# Shaping a nanobody against a DUF6504 domain

The target is a DUF6504 domain-containing protein from Chloroflexota, and the sequence used may be just one domain of it. The binder is a 126-residue nanobody.

Target sequence: MSRFYAAGEKIAVETDEAQHPMSYIWQLQHYDVENIADHWRIDEDWWQQRLWRDYFKLTTTSGYLVLIYHDLVADNWYLQRVYD

Starting nanobody: QVQLQESGGGLVQAGGSLRLSCAASGNNFSNYYMGWYRQAPGKERELVASISTRGLTNYADSVKGRFTISRDNAKNTVYLQMNSLKPEDTAVYYCAAILHRPGVPLNLRPEGMDYWGQGTQVTVSS

The predicted pose of the binder on its target:
Amino acid sequence: MSRFYAAGEKIAVETDEAQHPMSYIWQLQHYDVENIADHWRIDEDWWQQRLWRDYFKLTTTSGYLVLIYHDLVADNWYLQRVYD
Amino acid sequence: QVQLQESGGGLVQAGGSLRLSCAASGNNFSNYYMGWYRQAPGKERELVASISTRGLTNYADSVKGRFTISRDNAKNTVYLQMNSLKPEDTAVYYCAAILHRPGVPLNLRPEGMDYWGQGTQVTVSS
Repeated sequence: MSRFYAAGEKIAVETDEAQHPMSYIWQLQHYDVENIADHWRIDEDWWQQRLWRDYFKLTTTSGYLVLIYHDLVADNWYLQRVYD
Repeated sequence: QVQLQESGGGLVQAGGSLRLSCAASGNNFSNYYMGWYRQAPGKERELVASISTRGLTNYADSVKGRFTISRDNAKNTVYLQMNSLKPEDTAVYYCAAILHRPGVPLNLRPEGMDYWGQGTQVTVSS
């Protein structure tokens, strides 16, 4: 199973020139991205608070599979899920 | 193998600014994850700011928006620009380093650092 963080925990993310994550800091630990397994964007809610997110399902060099997203409205990154 | 020397500490009035420098001697500086830590009397040493080998920064909540960490790999130096200083920022500030090793998460807590400077005192008067 996995750990799911509803709204996500805020993380610091370093990106490459294409805005793809290269590393992140979560709970005072630094993780390097190995591979981006899946990437998709959502853009919803035409009448209220816009939901505009860039999702990355990725593996770390330490062997974790995680789901992070970039909140494009607030320009913040969040870790939403750690897969087992 | 790496020696770290802080400078730039001193006495400053609340609202003032200081810039700390950490000079590193030894080789391979660009592969070190660097951090500034502080320890106030009677308190545990805590992370203030960190900067990765590629420049990713992270800050303690108490200093966000006021402090800026940066590094100059050509000069083997890490800086901490400290603005809008408060009496609560009074502490000994330490520079610390750990070699970035892919495949293992880096622990950014004080106990995860391998090399330390001797510290520089920052005192913020009201």

The site on the target comprises the strand residues Ala12, Val13, Glu14, Met22, Ser23, Ile25, Gln29, His30, Tyr31, Asp32 and Tyr64, with Gln27, Leu28, Thr61 and Ser62 in loops. Numbering runs sequentially along each chain, without an antibody scheme.

Every structure and every change in binding described here is computed, not measured. Each mutant is made from, and compared with, the best design so far, which we call the template.

## 1. p.Leu108Trp

What does p.Leu108Trp mean for binding? Predicted binding is greatly reduced.

The binder's Leu108, in CDR3, rests against the target's Ile25 and Leu28 and forms a backbone-to-backbone hydrogen bond with Leu28. With tryptophan, the complex cannot be modelled reliably. The large indole may simply not fit, and the template keeps leucine.

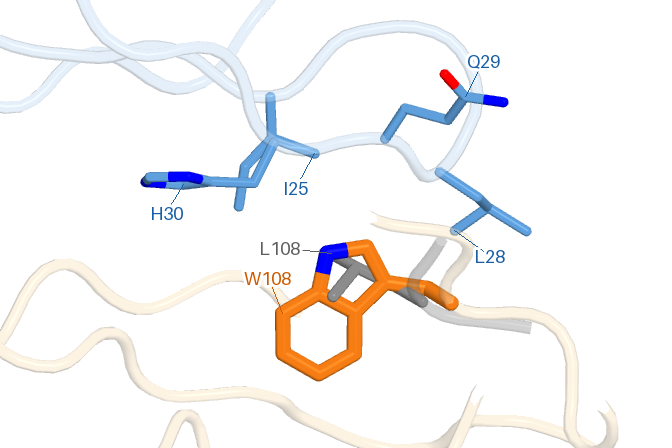
The p.Leu108Trp mutant laid onto the earlier design's pose, with the old side chain gray, the new one orange, and the target's Ile25, Leu28, Gln29 and His30 blue. Only one of the repeated predictions is pictured each time, with dashes for its possible hydrogen bonds; the text counts only contacts that most of the models share.

## 2. p.Arg54Phe

Could p.Arg54Phe give the binder a tighter hold? No, the predicted hold is looser.

Arg54 in the binder's CDR2 lies against the target's Glu14 and Met22 and makes a salt bridge with Glu14. Phenylalanine still touches Glu14 but loses the bridge and Met22, while the binder's His100 gains contact with the target's His30. A wholly nonpolar ring is probably a poor neighbour for a carboxylate. Arginine stays.

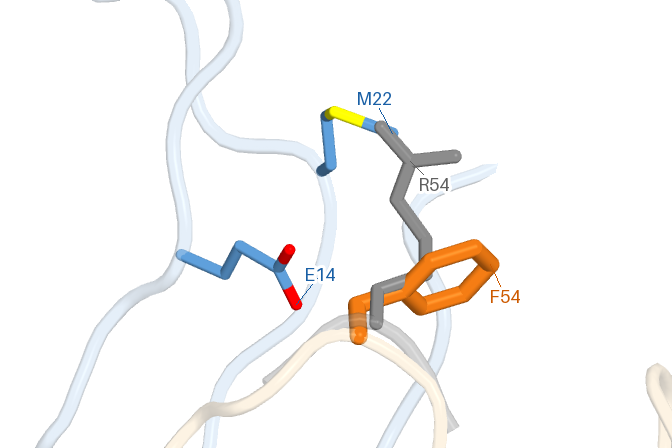
Close-up of p.Arg54Phe with the target's Glu14 and Met22.

## 3. p.Leu106Tyr

What is the predicted effect of p.Leu106Tyr on binding? Negative.

The binder's Leu106, in CDR3, pairs its backbone with that of the target's His30. Tyrosine could in principle make the same hydrogen bond, yet the mutant has no trustworthy placement on the target. Its bulk may disturb the loop, though we have no contacts to confirm this. The substitution is dropped.

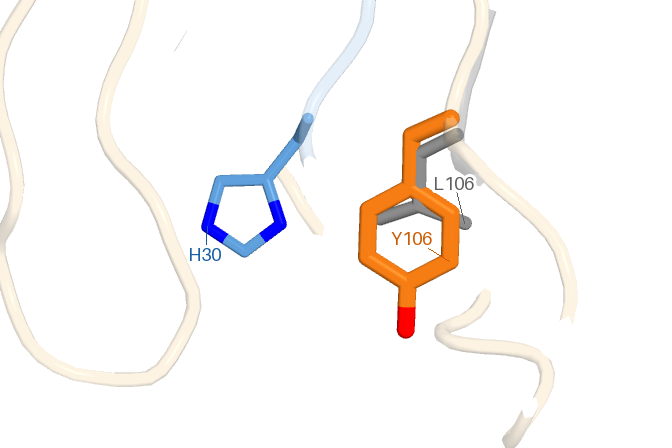
Close-up of p.Leu106Tyr with the target's His30.

## 4. p.Asn58Asp + p.Pro105Val

Does p.Asn58Asp + p.Pro105Val damage binding? It doesn't; predicted binding improves.

In CDR2, Asn58 touches the target's Ile25, and aspartate reaches Ala12 as well. In CDR3, Pro105 lies against the target's Gln29, Tyr31 and Ser62, and valine keeps all but Ser62. The added contact may help, as may freeing the backbone from proline's ring, but neither substitution can be credited alone. Both enter the template.

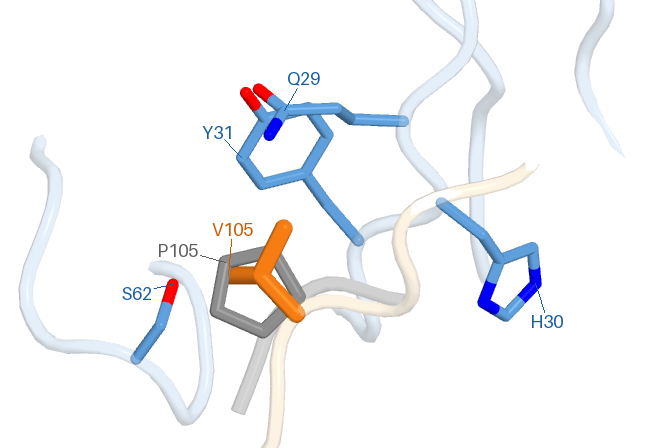
Close-up of p.Pro105Val with the target's Gln29, His30, Tyr31 and Ser62.

## 5. p.Leu108Ile

Would p.Leu108Ile make a stronger or a weaker candidate? Neither; the two are predicted to be about equivalent.

Isoleucine preserves leucine's contacts with the target's Ile25 and Leu28, including the backbone bond, and the binder's Leu56 now touches the target's Tyr24. An aliphatic side chain of the same size apparently serves equally well. The template is unchanged.

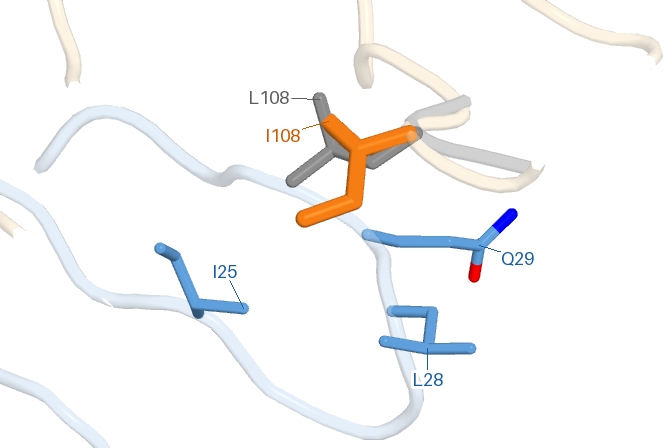
Close-up of p.Leu108Ile with the target's Ile25, Leu28 and Gln29.

## 6. p.Tyr33Phe

How would we sum up p.Tyr33Phe? Predicted binding is enhanced.

The binder's residue 33, in CDR1, leans on the target's His30 with either ring. The contacts therefore do not explain the gain, although removing a hydroxyl with no partner on the target could make the ring easier to bury. Phe33 joins the template.

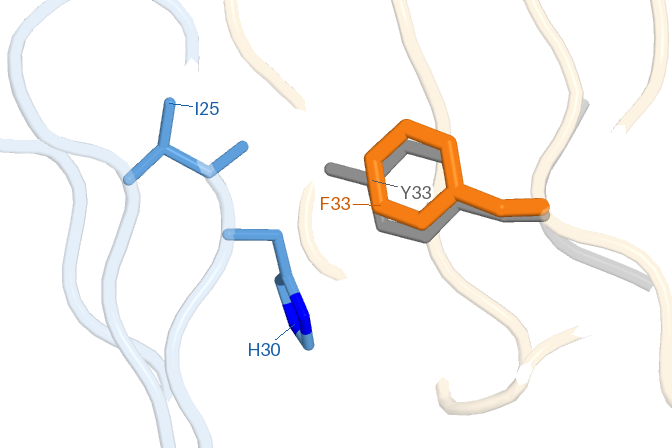
Close-up of p.Tyr33Phe with the target's Ile25 and His30.

## 7. p.Leu108Phe + p.Arg109Leu

Could p.Leu108Phe + p.Arg109Leu tighten the grip? No, the modelled grip is much looser.

Phe108 retains leucine's contacts and adds the target's His30. Next along CDR3, Leu109 still touches the target's Leu28 but lacks arginine's hydrogen bond to the Gln27 backbone. Elsewhere, the binder's Asp58 leaves Ala12 and its Leu106 stops resting against His30, while its Gly103 gains a backbone hydrogen bond to Thr61.

Crowding by the ring, the missing arginine bond, or both could be responsible. Neither substitution is kept.

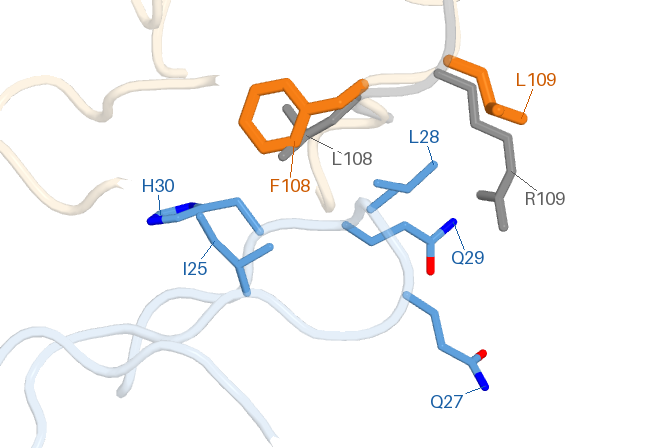
Close-up of p.Leu108Phe + p.Arg109Leu with the target's Ile25, Gln27, Leu28, Gln29 and His30.

## 8. p.Val104Tyr

What effect is p.Val104Tyr predicted to have on binding? A neutral one.

The binder's Val104, in CDR3, only grazes the target's His30, and tyrosine does no more. The neighbouring Gly103 gains its backbone bond to the target's Thr61 without evident benefit. Valine stays.

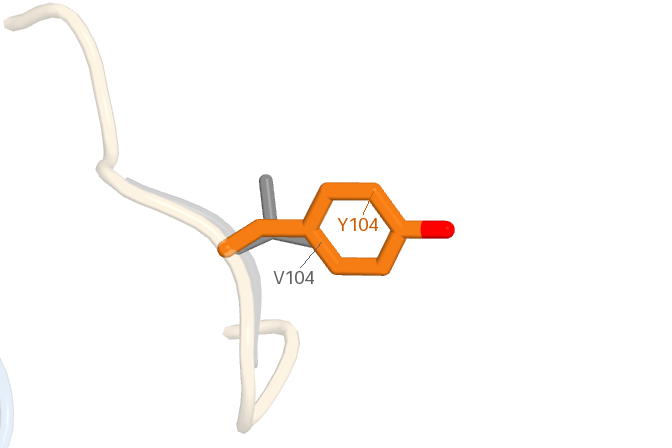
Close-up of p.Val104Tyr, with no target residue near enough to draw.

## 9. p.Val104Ile

Does p.Val104Ile harm binding? It doesn't; computed binding is stable.

Isoleucine, like valine, just brushes the target's His30, so its extra carbon seems to find nothing to cover. The binder's Phe33 picks up the target's Ile25, but the template stands.

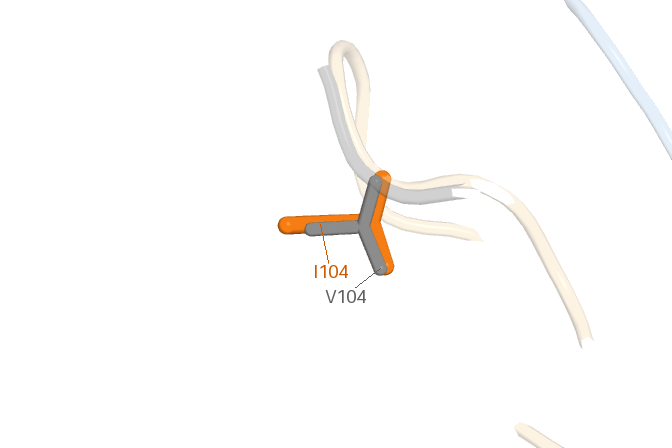
Close-up of p.Val104Ile, with the target too distant to be drawn.

## 10. p.Val104Leu

Is p.Val104Leu the stronger or the weaker candidate? Neither, by prediction.

Leucine moves the branch point away from the backbone, yet contact with the target's His30 remains marginal. Branching seems unimportant here, and valine is retained.

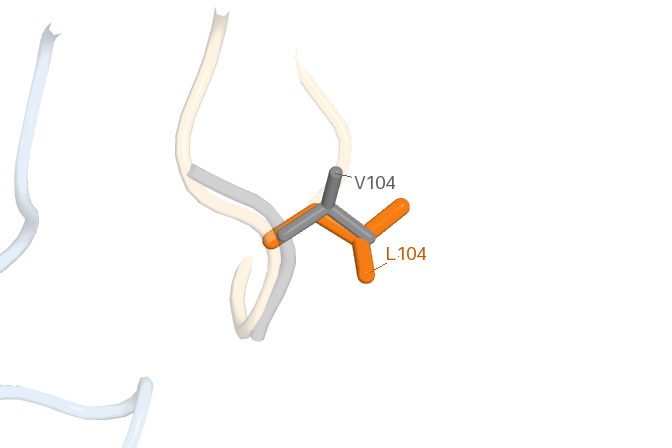
Close-up of p.Val104Leu, with no target residue in drawing range.

## 11. p.Val104Asn

What follows for binding from p.Val104Asn? Predicted binding is essentially unaltered.

The polar amide skims the target's Asp32 as well as His30, without hydrogen bonding to either. Aromatic, aliphatic and polar residues fare alike, which suggests that this side chain lies mostly outside the interface. The template does not change.

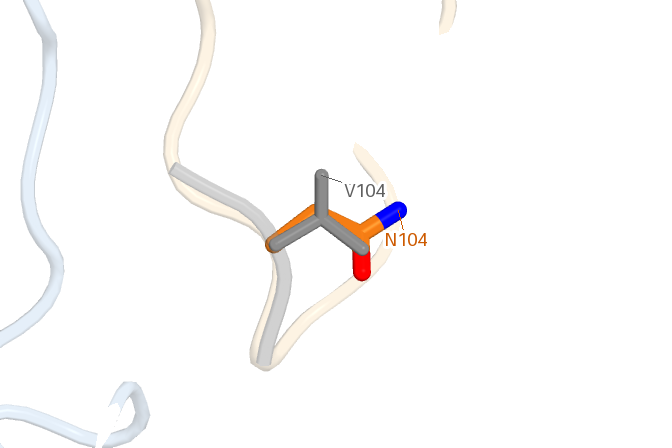
Close-up of p.Val104Asn, with no target residue close enough to show.

## 12. p.Leu56Val

Might p.Leu56Val give a firmer hold? No, a looser one is predicted.

Leu56 in the binder's CDR2 spans the target's Ala12, Val13, Glu14 and Ile25. Valine reaches only Glu14, and the Gly103 bond to the target's Thr61 appears without making up the loss. The shorter side chain probably leaves this largely hydrophobic patch uncovered, so leucine stays.

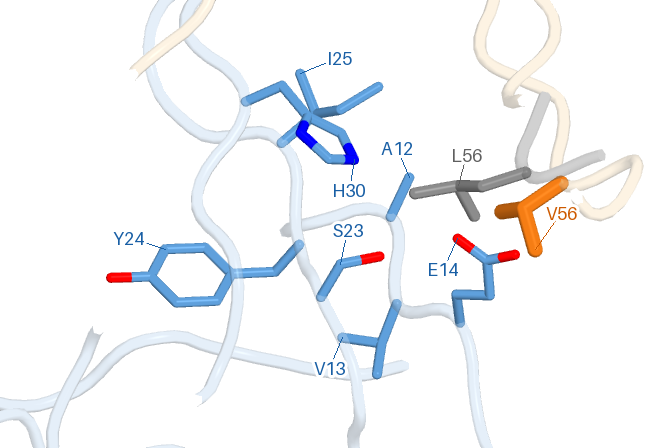
Close-up of p.Leu56Val with target residues including Ala12, Val13, Glu14 and Ile25.

## 13. p.Val105Ala

How is p.Val105Ala expected to affect binding? Neutrally.

Alanine keeps valine's contact with the target's Tyr31 but gives up Gln29. The binder's Leu108 now touches Gln29, and its Gly103 bonds to Thr61, which may compensate. Valine's extra bulk seems dispensable, though it remains in the template.

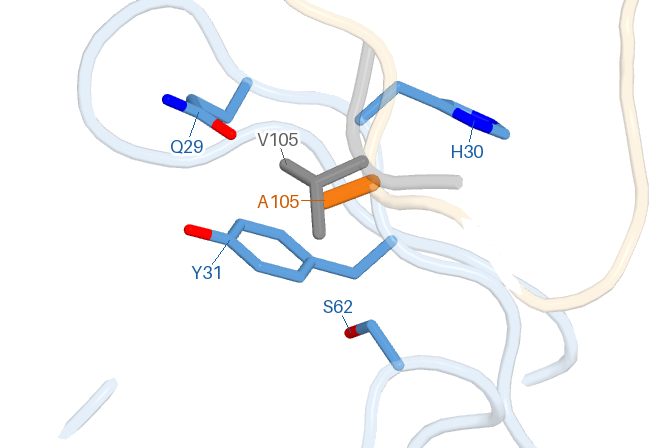
Close-up of p.Val105Ala with the target's Gln29, His30, Tyr31 and Ser62.

## 14. p.Ser52His + p.Arg109Tyr

Does p.Ser52His + p.Arg109Tyr impair binding? It does; predicted binding suffers.

Ser52 in CDR2 is only in faint contact with the target's Glu14 and His30, whereas histidine presses against His30 and hydrogen bonds to it. The binder's Phe33 trades His30 for Ile25, and its Asn107 gains a hydrogen bond to Gln29. Tyr109 keeps the target's Leu28 but loses the bond to the Gln27 backbone.

Losing that bond or displacing Phe33 may outweigh the additions, but we cannot separate the substitutions. Both are discarded.

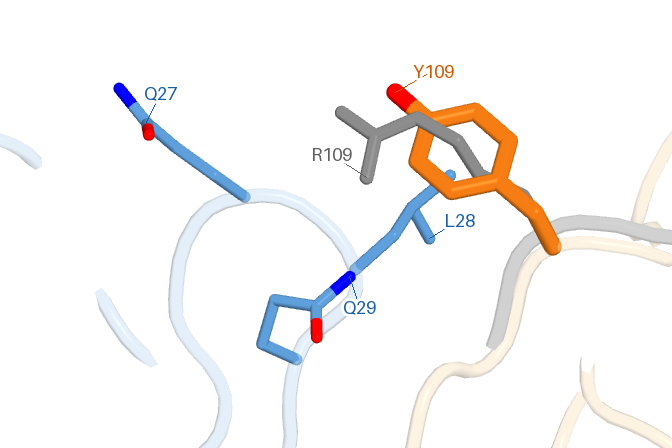
Close-up of p.Arg109Tyr with the target's Gln27, Leu28 and Gln29.

## 15. p.Leu108Val

Would p.Leu108Val bind more strongly or more weakly? More weakly, the prediction suggests.

Valine keeps both the backbone bond and the packing with the target's Leu28, but no longer reaches Ile25. Since isoleucine reaches it and is tolerated, length is a likelier problem than branching. Leucine remains.

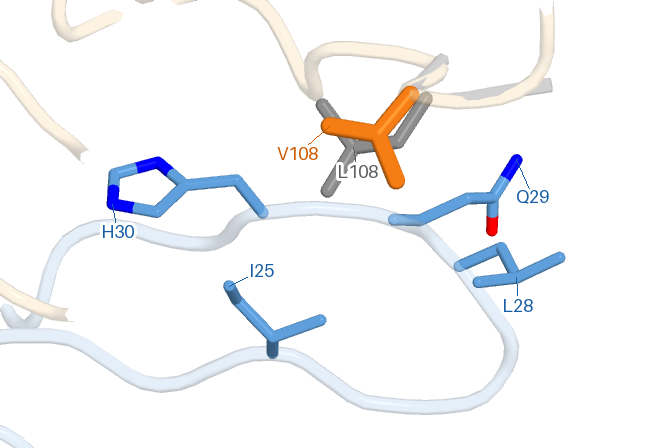
Close-up of p.Leu108Val with the target's Ile25, Leu28, Gln29 and His30.

## 16. p.Arg54His

What is the consequence of p.Arg54His? Modelled binding is about the same.

Histidine touches the target's Glu14 but, like phenylalanine, loses the salt bridge and Met22. The binder's Phe33 gains Ile25, and its Gly103 bonds to Thr61. The salt bridge thus appears dispensable. A polar ring may suit Glu14 better than a nonpolar one, although the two were tried on different templates. Arginine is kept.

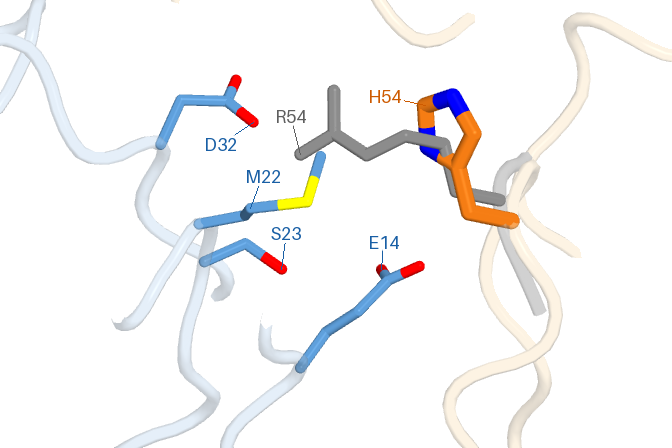
Close-up of p.Arg54His with the target's Glu14, Met22, Ser23 and Asp32.

## 17. p.Leu56Phe

Could p.Leu56Phe give the binder a tighter hold? Yes, a tighter hold is predicted.

Phenylalanine covers the same target residues as leucine: Ala12, Val13, Glu14 and Ile25. The binder's Arg54 loses its packing against Glu14 but remains salt-bridged to it. Given valine's result, the broad ring plausibly fills the patch more completely. Phe56 enters the template.

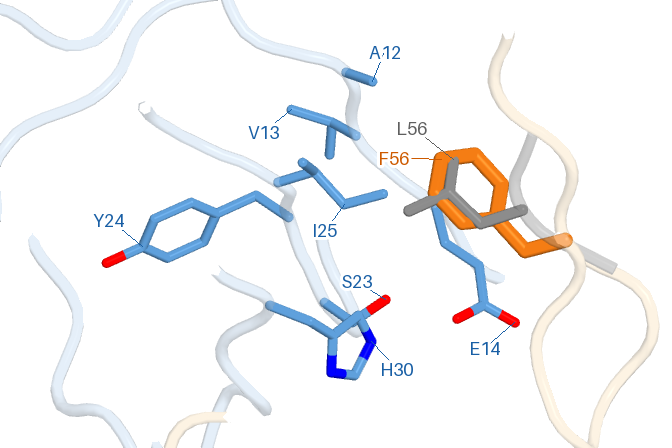
Close-up of p.Leu56Phe with target residues including Ala12, Val13, Glu14 and Ile25.

## What this target wants

The best design carries p.Tyr33Phe + p.Leu56Phe + p.Asn58Asp + p.Pro105Val. It is predicted to bind far better than the starting nanobody, and its interface is modelled with confidence.

Final nanobody: QVQLQESGGGLVQAGGSLRLSCAASGNNFSNYFMGWYRQAPGKERELVASISTRGFTDYADSVKGRFTISRDNAKNTVYLQMNSLKPEDTAVYYCAAILHRPGVVLNLRPEGMDYWGQGTQVTVSS

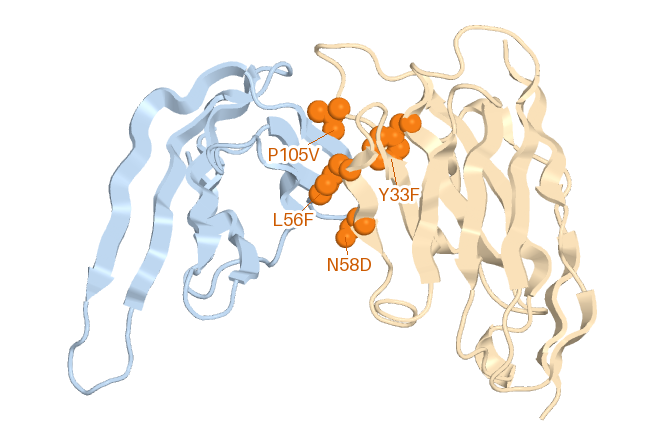
The whole final complex, with the target pale blue, the binder pale orange and the side chains that differ from the start as orange spheres.

In CDR1 and CDR2, the predictions favor phenylalanine at 33 against the target's His30, and a large hydrophobic residue at 56 over Ala12, Val13, Glu14 and Ile25. Position 54 seems to prefer a polar side chain: arginine bridges to the target's Glu14 and Asp32 in the final model, and histidine is tolerated. Asp58 and Val105 are favored as a pair, with alanine also acceptable at 105.

In CDR3, the binder's Leu106 and Leu108 pair with the backbone of the target's His30 and Leu28, while His100 bonds to Asp32 and Gly103 to Thr61. Position 108 wants a medium aliphatic side chain, leucine or isoleucine. Arg109 looks worth keeping for its bond to the target's Gln27, though it is never replaced alone. Position 104 accepts everything tried and gains nothing.

The predictions argue against valine at 56 or 108, phenylalanine at 54, tyrosine at 106, and tryptophan, and possibly phenylalanine, at 108.